The chemical problem at this site is to cover an oily surface while also satisfying the polar backbone beside it. The target, an archaeal Roadblock/LAMTOR2 domain-containing protein, presents nonpolar helix side chains next to a beta strand, with charged residues around the rim. Every structure and effect described here comes from computer prediction, and none has been confirmed by experiment.

Target sequence: MRGEIVSEIASVEGVLWSAITSNEGFVEEVRGAPAKFLESTASLLPTMIESVGPILSNVNLGEQNMVTIIGENGSIAISRINLQYSLVTQMDEGANLGLIRRFMSESVDRLRPIMN

Starting minibinder, 68 residues: MEEEEFSEDIEEFAEALAEAFEELAELLGEVDVDSFVIDELDIIVEGDNGTIIAYSDDDGFKVYFVRN

The binder lays its helix against the target's helical surface and pairs its first strand with target residues N65 to I70. All mutations are in the binder, and each candidate is built on and compared with the running best, initially the starting design.

## Candidate 1

E12Q, F36V and E46R come together. Binder E12 has no stable contact, F36 covers target I69, G71 and G74 to I76, and E46 pairs with the target strand and forms a salt bridge to R101. Predicted affinity is lower, and the model cannot place the binder reliably. Facing target R101 with another positive charge and shrinking F36 are both plausible causes.

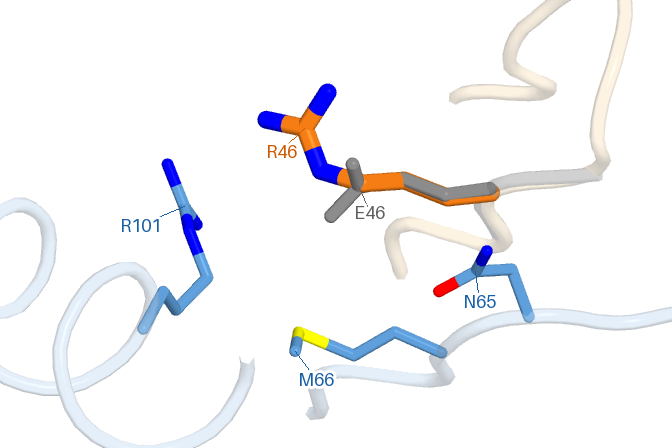
E46R beside target N65, M66 and R101, with the old side chain gray, the new one orange and target residues blue. In every panel, a dashed line is a polar contact in that particular model; the text counts only contacts that most of the models share.

## Candidate 2

L41H alters a residue resting on target I69, and D48R one that hydrogen-bonds to target L61, E63 and N65. The predicted effect is negative, with no trustworthy binding arrangement. Histidine may be too polar for its spot, or arginine too long for the loop.

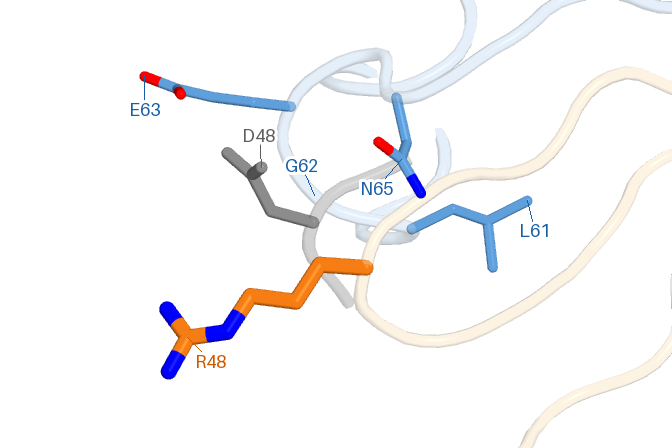
D48R with target L61, G62, E63 and N65.

## Candidate 3

F6M replaces a ring touching target V59, while D48E lengthens the same loop aspartate. The pair is predicted to be harmless, but brings no gain and is dropped. Binder M6 loses the contact. E48 gives up the bond to target N65 and approaches the like-charged E63, yet keeps both backbone pairings, which may be what matters most.

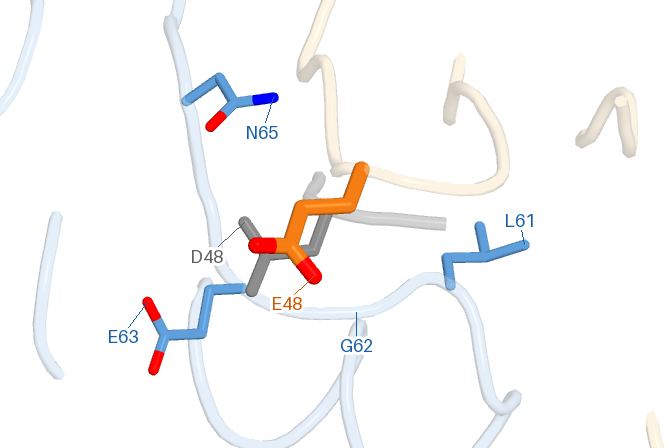
D48E with target L61, G62, E63 and N65.

## Candidate 4

D42Y changes a strand residue that bonds to the backbone of target I70 and leans on its side chain. Predicted affinity is about the same, so D42 stays. Tyrosine makes both contacts too, suggesting that the charge here is dispensable.

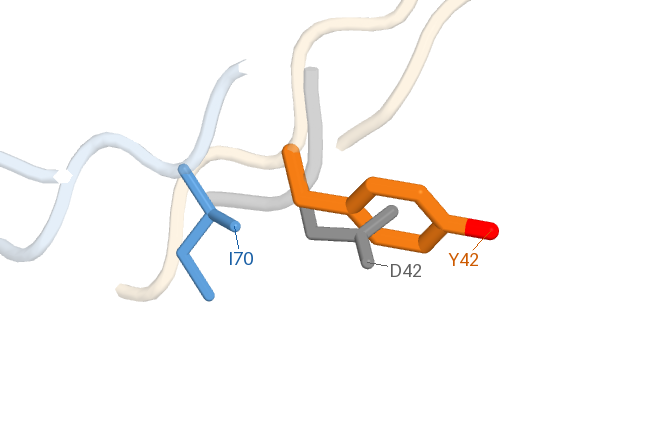
D42Y against target I70.

## Candidate 5

I43V trims a residue that only grazes target V67 and T68, and F65H replaces a ring on target V59. The predicted effect is neutral, and neither is kept. Valine remains peripheral, while histidine touches target V59 and L61, so another flat ring seems able to serve.

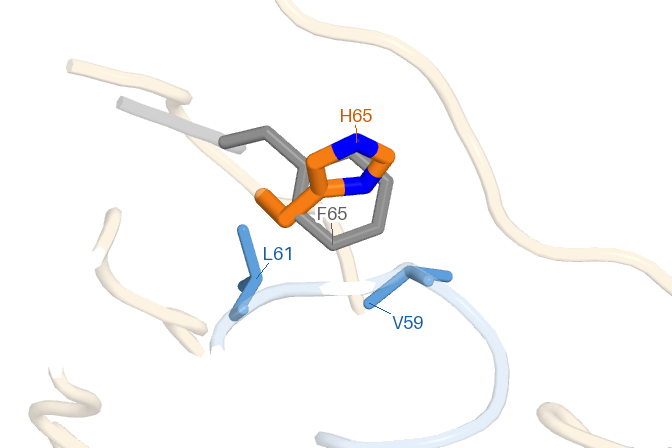
F65H with target V59 and L61.

## Candidate 6

D34K, E46K and N49L alter, respectively, a backbone bond to target N73, the salt bridge to target R101, and a loop residue paired with target L61. Together they are predicted to impair binding, and the complex becomes too uncertain to read. As in candidate 1, a positive residue replaces E46, which suggests repulsion from R101, although neither candidate tests this alone.

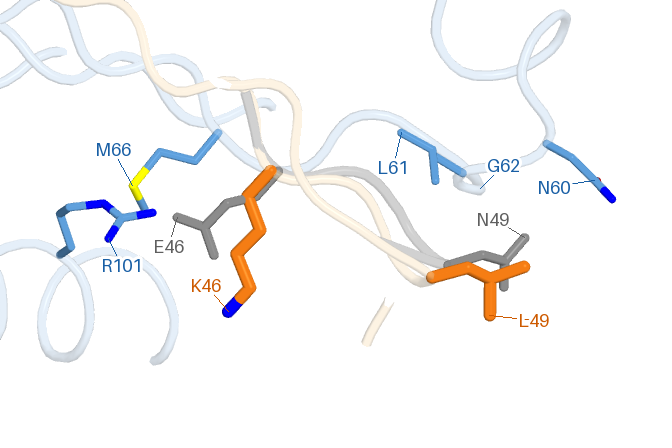
E46K and N49L with target N60, L61, G62, M66 and R101.

## Candidate 7

F13Q puts a polar side chain in place of a helix phenylalanine lying on target I55. Predicted affinity is higher, and this becomes the running best. Glutamine touches target I55 and V59. Elsewhere, binder L17 reaches target V52, L24 reaches M48 and D32 bonds to Q90, while F6, F21 and V31 each lose a contact. Removing the ring may let the helix settle differently.

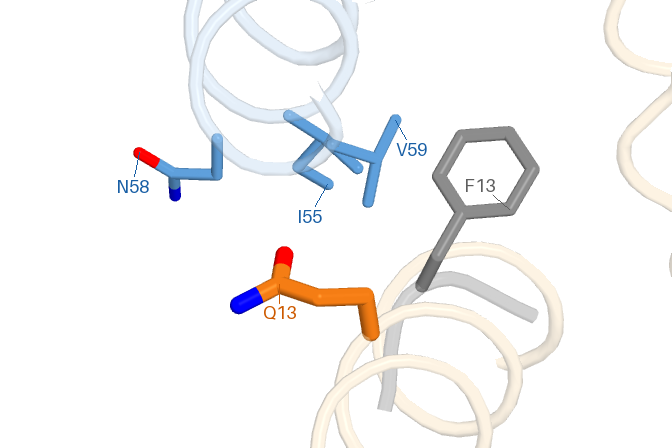
F13Q with target I55, N58 and V59, the old binder superimposed on the new pose.

## Candidate 8

A14F in the helix and E30I in the following loop change two residues with no lasting target contact. The predicted effect is strongly positive, and both are carried forward. Binder F14 covers target I55. I30 lies on target G71 and G74 to I76, the patch F36 occupied at the start, and pairs with the backbone of E72 and N73. Both probably bury nonpolar surface, though their shares cannot be separated.

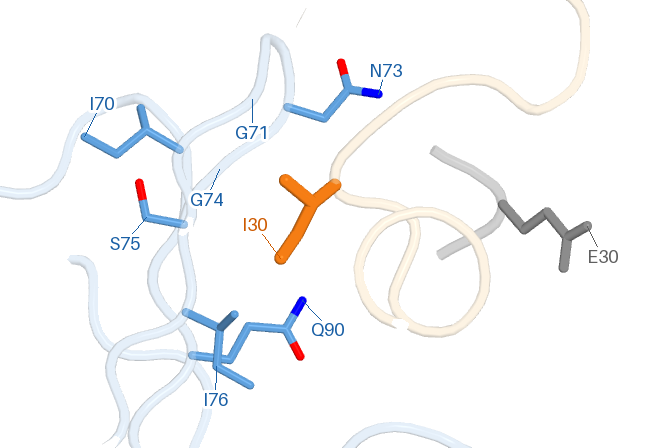
E30I with target I70, G71, N73 to I76 and Q90, the old binder superimposed on the new pose.

## Candidate 9

G29T changes a glycine whose backbone bonds to target N73, and I30N replaces the newly placed isoleucine. The combination is predicted to be very harmful. Neither new residue holds on to the target, and three contacts farther along the binder disappear. Asparagine likely suits the nonpolar patch poorly, and threonine may restrict the turn.

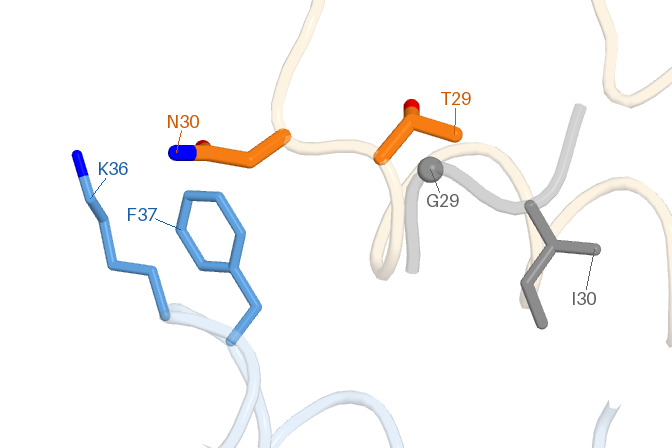
I30N and G29T with target K36 and F37, the old binder superimposed on the new pose.

## Candidate 10

F65R and R67Q alter the third strand, where F65 now covers target V59 and L61 and R67 donates a hydrogen bond to the V59 backbone. Predicted affinity is much lower. Binder R65 takes over that bond, but the ring's packing is gone and Q67 makes no steady contact. The hydrogen bond alone apparently cannot replace the original pair.

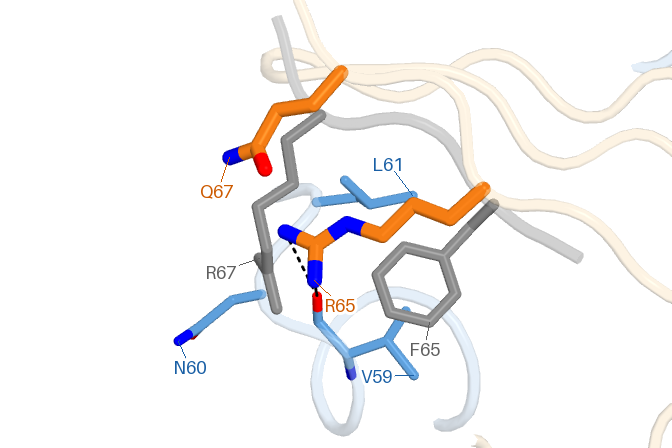
F65R and R67Q with target V59, N60 and L61.

## Candidate 11

I44D introduces a charge at a residue paired through its backbone with target T68. It is predicted to be harmless and is not adopted. The pairing survives and a salt bridge to target R101 appears, whose benefit may be offset by aspartate's weak preference for strands.

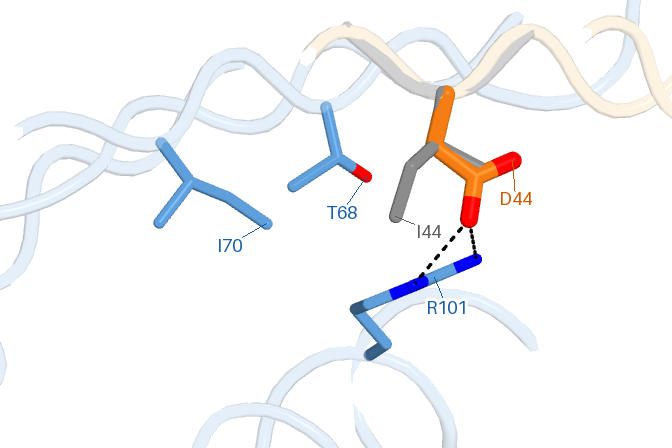
I44D with target T68, I70 and R101.

## Candidate 12

F6Y, Q13Y and R67K come next. Binder F6 touches target I55 and V59, Q13 now only brushes I55, and R67 bonds to the V59 backbone. The set is predicted to impair binding severely. Y6 keeps only V59, Y13 presses on I55, K67 loses the hydrogen bond, and binder L17 leaves target V52. A ring at 13 may again hinder the helix, but any of the three could be responsible.

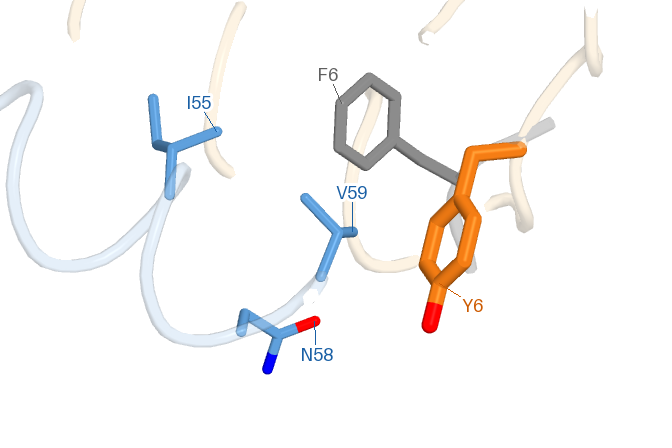
F6Y with target I55, N58 and V59.

## Candidate 13

I52L swaps isomers at a second-strand residue touching target L56. The predicted effect is strongly negative. Leucine still touches L56, so the contacts do not explain the loss. Isoleucine's branching may better support the binder's own sheet.

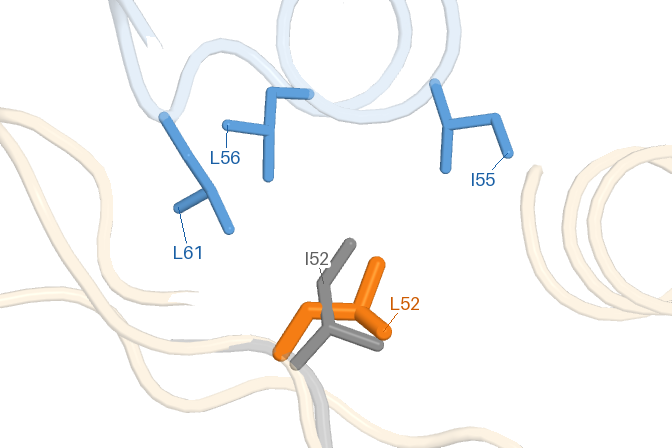
I52L with target I55, L56 and L61.

## Candidate 14

F21V shrinks a helix residue spanning target M48, V67 and I69. Predicted affinity is far lower. Valine reaches only I69, and binder L41 and D42 lose their packing on the target strand. The large ring probably fills the space where the target's helix meets its sheet.

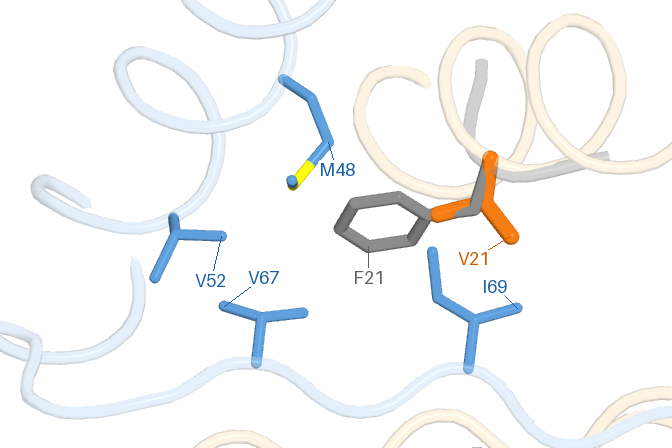
F21V with target M48, V52, V67 and I69.

## Candidate 15

D42G removes the side chain that leans on target I70. This is predicted to be very harmful. The backbone bond persists, but the residue's packing is lost. Since tyrosine was tolerated, the position seems to need some side chain, either to cover I70 or to keep the strand from becoming too flexible.

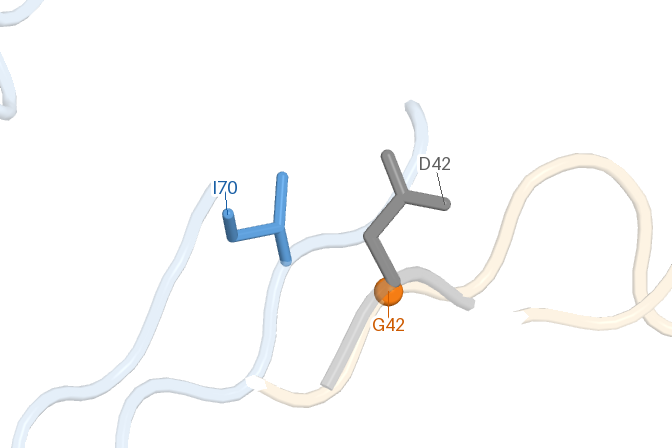
D42G against target I70.

## Candidate 16

I10L, E40P and D42E are combined. Binder I10 touches target N58, E40 lies near the like-charged target E72, and D42 pairs with target I70. They are predicted to improve binding, giving a new running best. L10 and E42 keep the old contacts, and P40 rests on E72, while binder I30 loses its backbone bond to that residue. Relief of repulsion is a plausible reason, though no mutation is isolated.

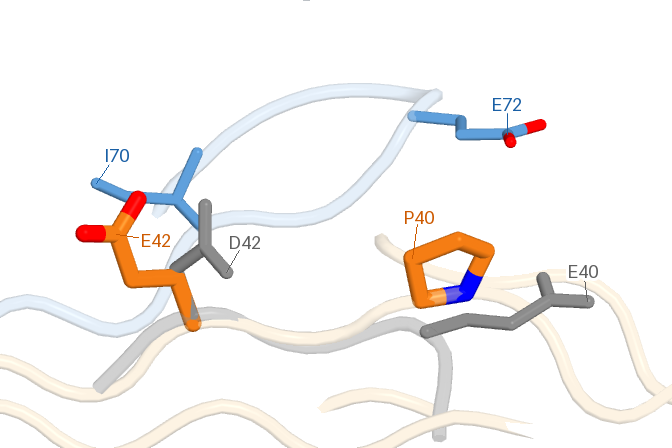
D42E and E40P with target I70 and E72.

## Candidate 17

G47V adds a side chain to a glycine whose backbone bonds to target N65. The predicted effect is negative, and large. Valine touches target L56 and L61, but the N65 bond disappears, binder V45 leaves L56, and D48 loses its backbone pairing with L61. The added bulk likely pries the strand end away.

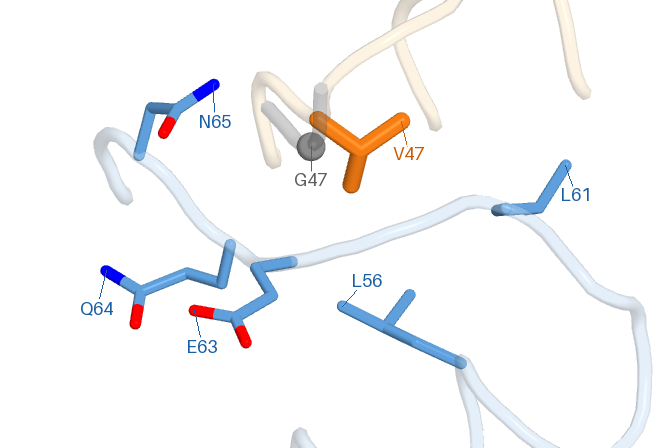
G47V with target L56, L61, E63, Q64 and N65.

## What this target wants

The best design overall is candidate 16, carrying I10L, F13Q, A14F, E30I, E40P and D42E. Its predicted affinity is far higher than that of the starting design, and its interface is modelled with confidence.

Final sequence: MEEEEFSEDLEEQFEALAEAFEELAELLGIVDVDSFVIDPLEIIVEGDNGTIIAYSDDDGFKVYFVRN

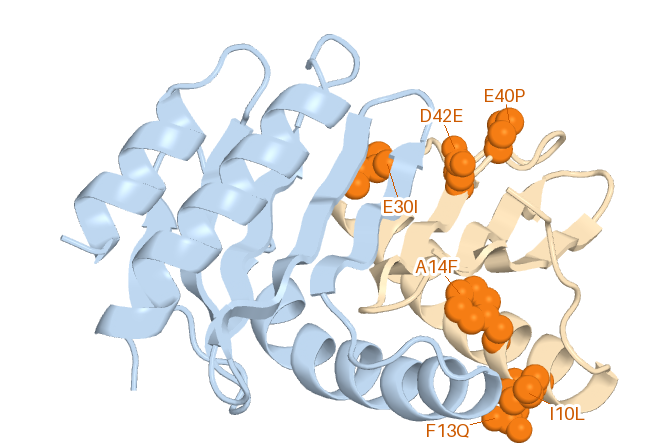
The final complex, with the target pale blue, the binder pale orange and side chains that differ from the start as orange spheres.

The predictions favor nonpolar cover across the target's helix and sheet: a large ring at binder 21 over target M48, V52, V67 and I69, and isoleucine at binder 52 against target L56. They also favor F14 on target I55 together with I30 on the patch from target G71 to I76, and glutamine over a ring at binder 13. Target V59 is well served by a ring at binder 65 and a hydrogen bond from R67.

Along the paired strand, the predictions favor intact backbone bonds, with a side chain at binder 42 and glycine at 47. On weaker evidence from combined mutations, they prefer an acid at binder 46 facing target R101, and proline over an acid at binder 40 beside target E72. They argue against shrinking F21, making position 30 polar, putting a positive charge at 46, or adding bulk at 47, where extra contacts come at the expense of strand pairing.